# Substitutions at an antibody interface with FrlR

The target, the DNA-binding transcriptional regulator FrlR from Streptomyces (possibly one domain of it): MSDDDSFEVLYEYVRIADLVAADIASGRLPLGARLPGEQELADLHGVSVSTSRRVRRELVRRGLVRALPAKGTFVIRTSPVDPGHDEAPPPSP

The starting antibody Fv: VH: EVQLVQSGAEVKKPGSSVKVSCKASGYTINNIAIHWVRQAPGQGLEWIGEIIPIIDDAKYNQKFKDRATLTVDKSTSTAYMELSSLRSEDTAVYYCARYDLGGNSLALDVWGQGTLVTVSS VL: DIQMTQSPSSVSASVGDRVTITCKASQSVGIQLAWYQQKPGKSPKLLIYKASNLHSGVPSRFSDSGSGTDFTLTISSLQPEDFATYFCQQYYGNTSTFGGGTKVEIK

A model of the two together, with the target as the first chain:
Amino acid sequence: MSDDDSFEVLYEYVRIADLVAADIASGRLPLGARLPGEQELADLHGVSVSTSRRVRRELVRRGLVRALPAKGTFVIRTSPVDPGHDEAPPPSP
Amino acid sequence: EVQLVQSGAEVKKPGSSVKVSCKASGYTINNIAIHWVRQAPGQGLEWIGEIIPIIDDAKYNQKFKDRATLTVDKSTSTAYMELSSLRSEDTAVYYCARYDLGGNSLALDVWGQGTLVTVSS
Amino acid sequence: DIQMTQSPSSVSASVGDRVTITCKASQSVGIQLAWYQQKPGKSPKLLIYKASNLHSGVPSRFSDSGSGTDFTLTISSLQPEDFATYFCQQYYGNTSTFGGGTKVEIK
Repeated sequence: MSDDDSFEVLYEYVRIADLVAADIASGRLPLGARLPGEQELADLHGVSVSTSRRVRRELVRRGLVRALPAKGTFVIRTSPVDPGHDEAPPPSP
Repeated sequence: EVQLVQSGAEVKKPGSSVKVSCKASGYTINNIAIHWVRQAPGQGLEWIGEIIPIIDDAKYNQKFKDRATLTVDKSTSTAYMELSSLRSEDTAVYYCARYDLGGNSLALDVWGQGTLVTVSS
Repeated sequence: DIQMTQSPSSVSASVGDRVTITCKASQSVGIQLAWYQQKPGKSPKLLIYKASNLHSGVPSRFSDSGSGTDFTLTISSLQPEDFATYFCQQYYGNTSTFGGGTKVEIK
């Protein structure tokens, strides 16, 4: 097996996080809006609940949302705070 | 354009509580995050906590979490910081400061004028 | 919590001098670092945000270098109005902390 197939594999949770971030940036999900719950987000994107949790964690890491226990996850910024370094995300199994 | 105007100086006895107000004008308080920072005489800046009014959520420096309470009255665009069980070491100038939730930075670009709280017997 | 170690605690300098102030974070804060200037009896004033961006109205003699754990504020040619105390602030993650401050005073 060779690493020369030259395709970059997009991680599902990163792709979905990017879609949600775009909705936040455009104002479709405004400041204070509540994100869909983990199951609903999974259903909307055709992914597992585990992937949906990674999406939420990634949006929190970007500083776009805040998870409030027993209340949900809410939009708290329209632009990411720290996009991090130019490092590739870790590979998904 | 955005101003943060704080309540006046207070003198308190040990064991009591103080509640400092911070009124935002020029913008809706729902578009900003409010931070509270104190400075003891001759000392540096110490972060107390943050409140994000639009989601009604506060975070605290662990040092203060048992004694500090951050609240907001959205109808008056006023944030409050209450500190209980006061001691002489709580003598300080208390500042509110903000950043805009629509911006790309969490740096505190607008500060209130400060409120001197003196705790003495 | 992320601790911010600021040095020196004070510096004596003359108008026209180059002044350098450092902040070290106990763990990486990326570029989530700000610098503030405070004059006696006044509220702090934002100078630099996101480690390298000058706030509106701040003179170009102020600059920052660094990322991660090591940050340096430089005043390239000290002016009379620059005698003040300077603080760094990290705002990475769930909490925020300030450095201990650096007082810049007349030599």

Numbering is sequential along each chain, not by an antibody scheme. The site combined a hydrophobic patch (target L31, L68, F74 and I76), the neighbouring R66, and the loop running onward through R77. Heavy-chain CDR-H2 covered the patch and R66, while CDR-H3 and light-chain CDR-L1 met the loop.

All structures and effects here came from comparing computer predictions, not from measurements. Each candidate was built on the best design so far and judged against it.

## CDR-H3 and CDR-L1 along the target loop

Heavy-chain Y99->I, in CDR-H3, was predicted to bind far more weakly. The tyrosine had only grazed target R77, and the new complex could not be placed reliably, so the contacts did not explain the loss. The ring may have helped support the shape of CDR-H3.

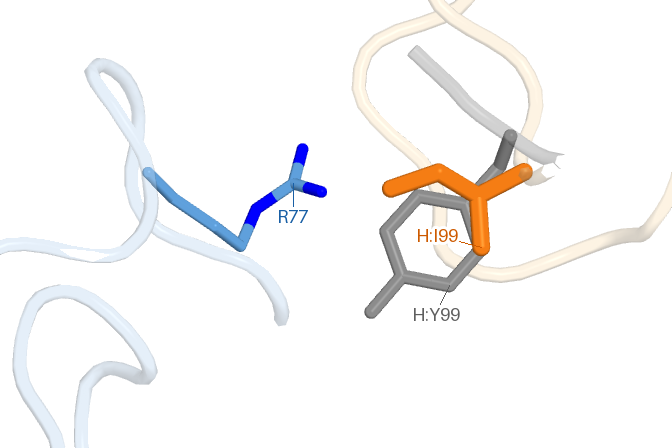
Heavy-chain Y99->I overlaid on the earlier pose, with the old side chain gray, the new one orange and target R77 blue. Only one of the repeated predictions is pictured each time, with dashes for its possible hydrogen bonds; only those that persist from model to model count as bonds in the text.

With light-chain Q32->Y, in CDR-L1, predicted affinity decreased sharply. The glutamine had rested against target V81 and hydrogen-bonded to its backbone, whereas the tyrosine candidate had no dependable pose. A rigid ring probably could not replace the flexible amide there.

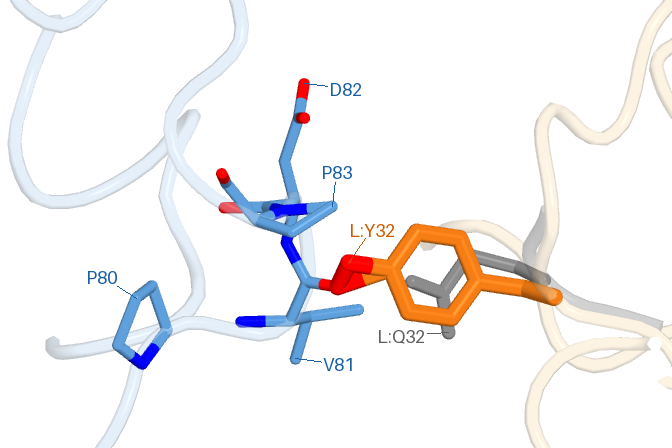
Light-chain Q32->Y beside target P80, V81, D82 and P83.

Heavy-chain L106->K left predicted affinity about the same and was not kept. Leucine had leaned on target R77 and V81, and lysine retained only V81. Its long aliphatic stem may have been an adequate stand-in.

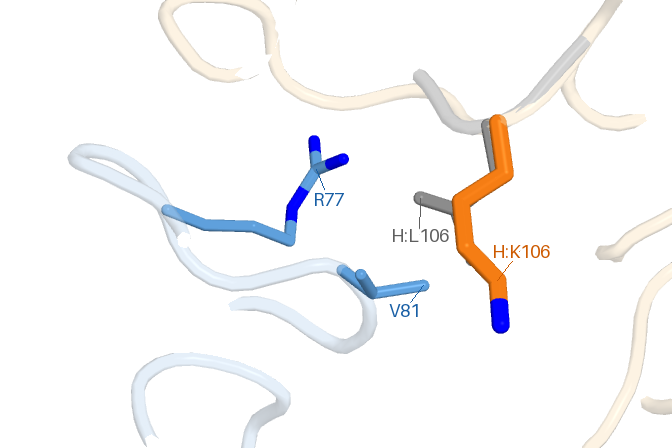
Heavy-chain L106->K with target R77 and V81.

Heavy-chain G102->R was predicted to bind more tightly and became the best design so far. The backbone hydrogen bond to target T78 survived, and the new side chain lay against target L31. The gain plausibly came from covering more hydrophobic surface, since no salt bridge appeared.

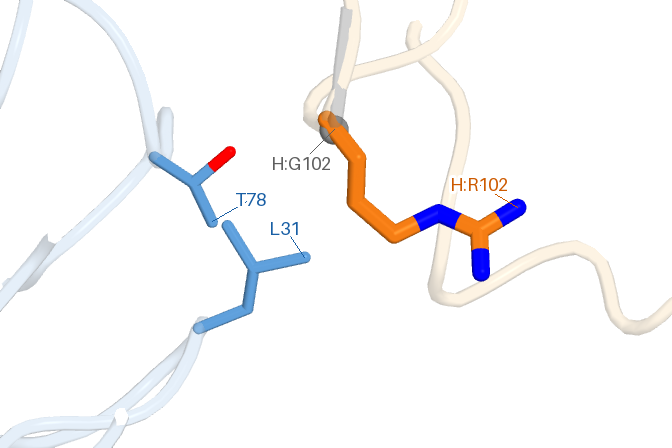
Heavy-chain G102->R with target L31 and T78.

Next door, heavy-chain L101->G greatly decreased predicted affinity. The leucine had nestled against target L31 and I76 while its backbone hydrogen-bonded to that of T78. With glycine, no trustworthy arrangement emerged, suggesting that a hydrophobic anchor had been removed.

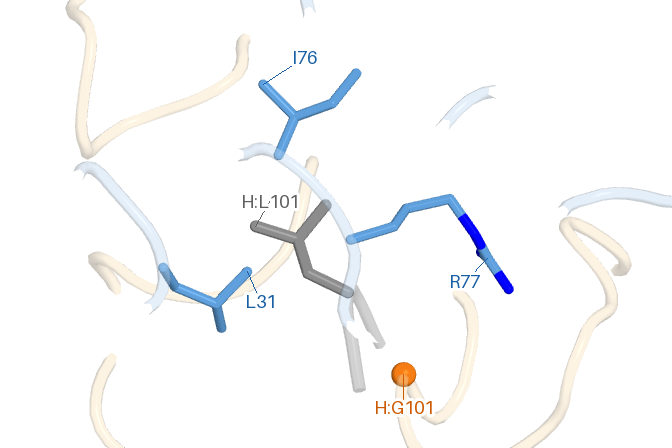
Heavy-chain L101->G near target L31, I76 and R77.

After heavy-chain G103->S, predicted affinity was essentially unchanged, so the best design so far stood. Glycine's backbone hydrogen bond to target R77 gave way to glancing contact with R77 and S79. The position apparently had room for a small side chain.

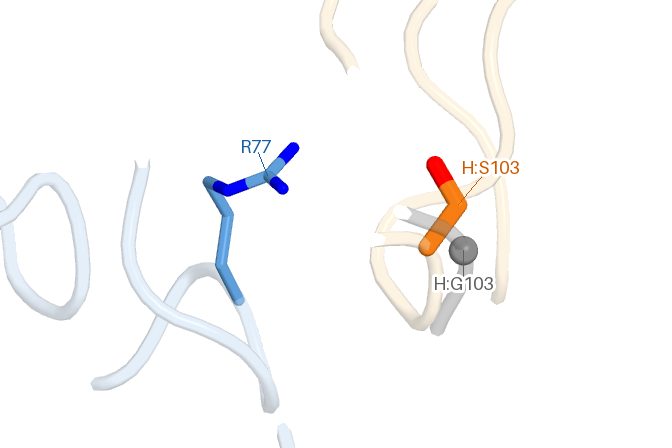
Heavy-chain G103->S beside target R77.

The candidate with heavy-chain L101->V was predicted to bind much more weakly. Valine kept target L31 and the backbone bond to T78, but touched R77 instead of I76. Heavy-chain I54 also lost contact with target G32. The shorter, beta-branched side chain seemed unable to match leucine's reach.

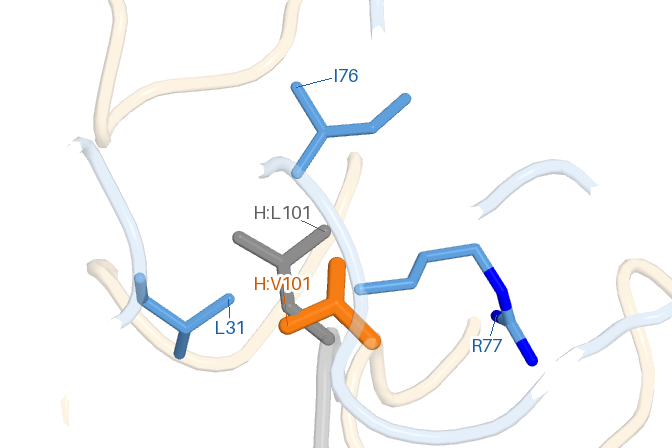
Heavy-chain L101->V near target L31, I76 and R77.

## CDR-H2 and the surrounding loops

Heavy-chain I54->V in CDR-H2, together with G103->S and N104->D in CDR-H3, increased predicted affinity. All three were carried forward alongside R102 in the new best design so far. V54 kept contact with target G32 but released L31, S103 made glycine's backbone bond to target R77, and D104 only brushed R77, as asparagine had. Heavy-chain I52 lost its contact with target R66.

These contacts did not explain the gain. A negative charge near target R77 may have helped, but neither D104 nor V54 was tested alone, and S103 alone had been neutral.

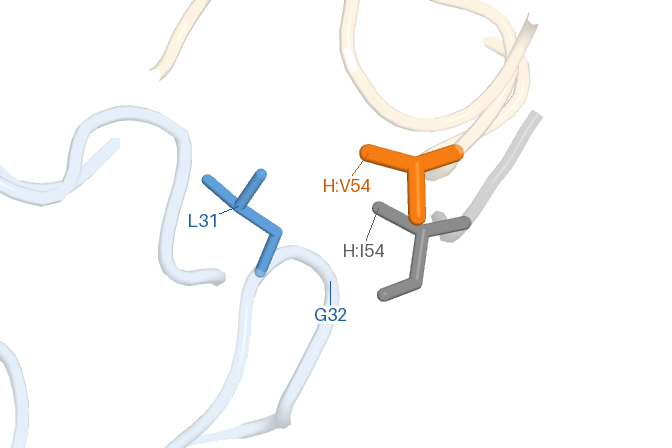
Heavy-chain I54->V with target L31 and G32.

Combining heavy-chain D57->I with light-chain S28->N and G30->H decreased predicted affinity steeply. Isoleucine still met target L68 but could not form aspartate's salt bridge with R66, and heavy-chain K59 stopped resting against that arginine. Neither light-chain position engaged the target consistently, before or after. The lost charge pair was the likeliest cause, though it was not isolated.

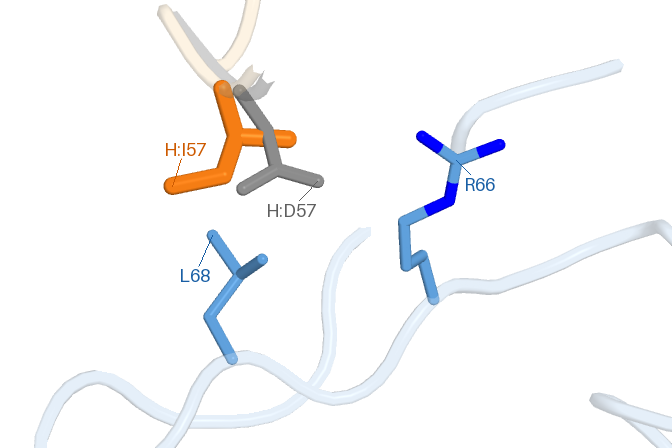
Heavy-chain D57->I with target R66 and L68.

Heavy-chain I55->Y was predicted to bind far more weakly. Isoleucine had fitted among target R66, L68, F74 and I76. The tyrosine candidate could not be positioned with confidence, perhaps because its larger, polar-tipped ring did not fit this mostly hydrophobic spot.

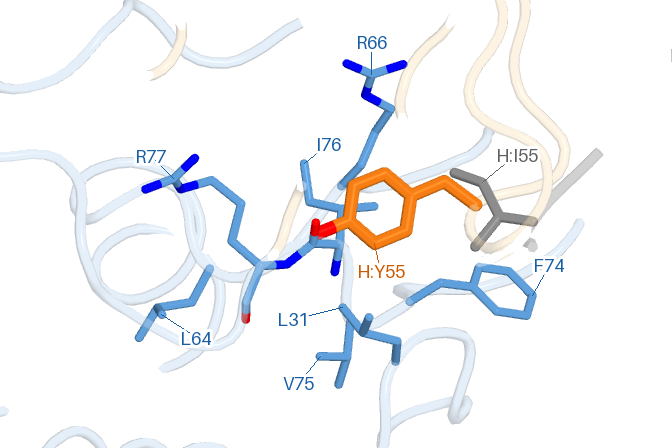
Heavy-chain I55->Y overlaid on the earlier pose, among target residues including R66, F74 and I76.

## Around target L31 and the R77 loop

Predicted affinity decreased greatly with heavy-chain N31->L, I52->V and L101->V. Position 31, in CDR-H1, still only skimmed target L31, and position 52 kept target I76. V101 again exchanged target I76 for R77. The binder shifted, and heavy-chain R102 lost both its contact with target L31 and its bond to T78. L101->V had been costly alone, so it may have accounted for much of this.

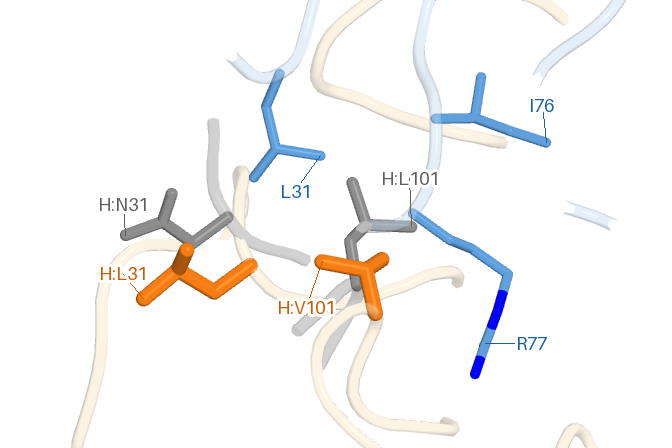
Heavy-chain L101->V and N31->L with target L31, I76 and R77.

A candidate carrying heavy-chain V54->L, Y99->H and R102->F was predicted to bind much more weakly. Locally, contacts grew: L54 reached target L31 as well as G32, H99 hydrogen-bonded to target R77, and F102 kept arginine's contacts while adding packing against target T78 and a backbone bond to S79. The backbone of heavy-chain D100 also bonded to target R77.

However, the pose moved, heavy-chain L101 left target I76, and light-chain I31 and Q32 lost their hold on target D82. Those losses may have outweighed the additions.

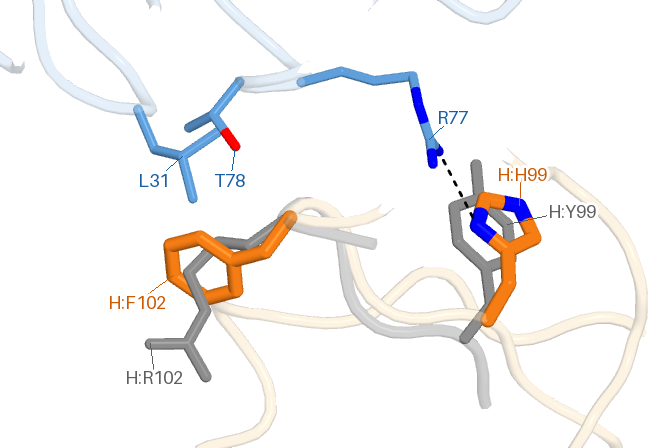
Heavy-chain R102->F and Y99->H with target L31, R77 and T78.

Heavy-chain N30->R and S103->G, with light-chain Q32->Y, produced a large decrease in predicted affinity. R30 hydrogen-bonded to the backbone of target L31, which asparagine had hardly reached, but G103 lacked serine's bond to target R77. Light-chain Q32 had by now been bonding to the backbone of target D82, and tyrosine merely grazed that residue. The binder changed position, and light-chain I31 lost D82 too. This agreed with the result for Q32->Y alone, although the other substitutions could have contributed.

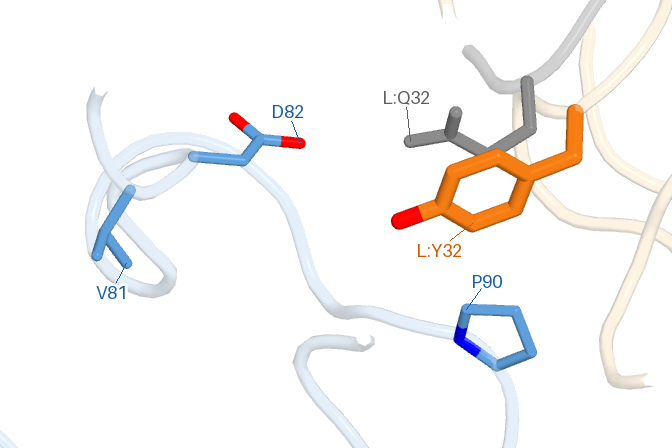
Light-chain Q32->Y near target V81, D82 and P90.

With heavy-chain N31->V and L106->W plus light-chain Y92->I, the Fv was predicted to bind far more weakly. Where leucine had contacted target R77, tryptophan spread across G63, R77, S79, P80 and V81 and bonded to the S79 backbone. Heavy-chain Y99 also engaged R77. Heavy-chain position 31 stayed marginal, and light-chain position 92 lost its faint touch on target A88 and P89.

Meanwhile, heavy-chain L101 lost target I76, and heavy-chain S103 lost its bond to R77. The bulky indole may have made its contacts at the expense of the existing CDR-H3 fit.

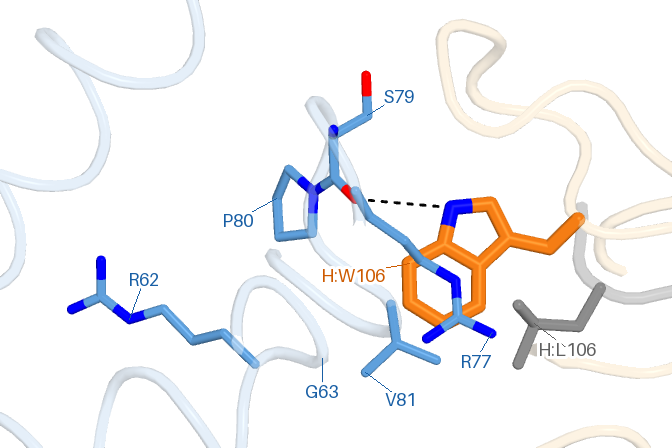
Heavy-chain L106->W among target R62, G63, R77, S79, P80 and V81.

Heavy-chain K59->E, L101->D and D104->Q sharply decreased predicted affinity. E59 removed a positive charge beside target R66 but scarcely touched it. D101 hydrogen-bonded to target R77 and T78 while abandoning L31 and I76, and Q104 went from brushing target R77 to a backbone pairing with D82.

Contacts appeared elsewhere, including a bond from light-chain Y92 to target E87, but heavy-chain R102 and S103 lost theirs. Placing a carboxylate at the hydrophobic anchor was a probable cause, consistent with the other substitutions at 101.

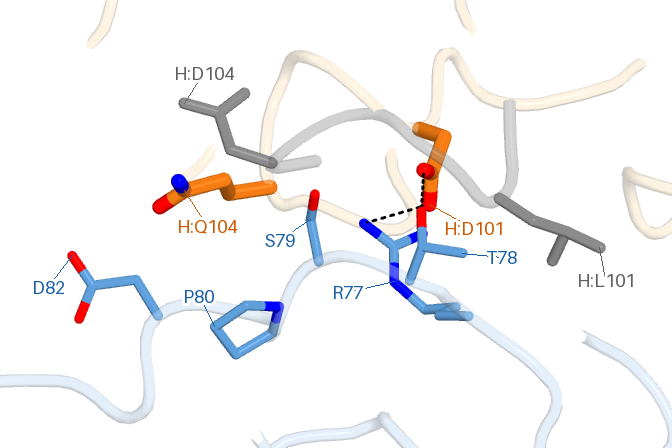
Heavy-chain L101->D and D104->Q with target R77, T78, S79, P80 and D82, the old binder overlaid on the new pose.

## The interface as a whole

The best design overall carried heavy-chain I54->V, G102->R, G103->S and N104->D. It was predicted to bind far more tightly than the start, with moderate confidence in the modelled interface.

Its sequence: VH: EVQLVQSGAEVKKPGSSVKVSCKASGYTINNIAIHWVRQAPGQGLEWIGEIIPVIDDAKYNQKFKDRATLTVDKSTSTAYMELSSLRSEDTAVYYCARYDLRSDSLALDVWGQGTLVTVSS VL: DIQMTQSPSSVSASVGDRVTITCKASQSVGIQLAWYQQKPGKSPKLLIYKASNLHSGVPSRFSDSGSGTDFTLTISSLQPEDFATYFCQQYYGNTSTFGGGTKVEIK

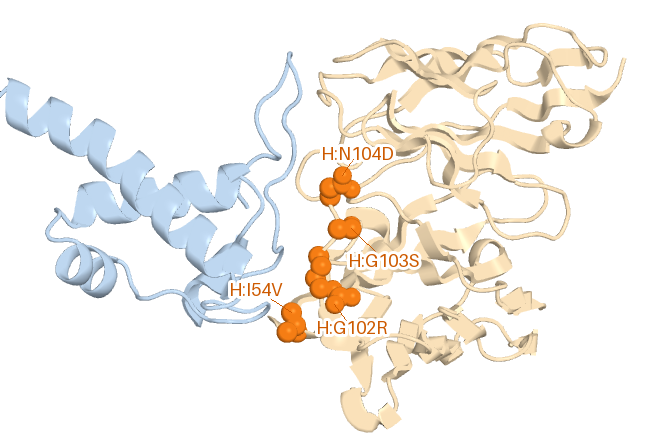
The final complex, with the target pale blue, the binder pale orange and side chains that differ from the start as orange spheres.

The predictions favored aliphatic side chains on the hydrophobic patch: isoleucine at heavy-chain 55, and leucine at heavy-chain 101 spanning target L31 and I76. Acidic heavy-chain E50 and D57 paired with target R66, although E50 was never varied. Heavy-chain 101 to 103 held target R77 and T78 through backbone hydrogen bonds, with arginine at 102 also covering L31. Glutamine at light-chain 32 suited the target loop's backbone, and tyrosine was preferred at heavy-chain 99 despite little direct contact.

The predictions argued against shortening or charging heavy-chain 101, putting tyrosine at heavy-chain 55 or light-chain 32, and, less certainly, removing the acid at heavy-chain 57. They also disfavored combinations with bulky aromatics at heavy-chain 102 or 106, which added contacts but separated L101 from target I76.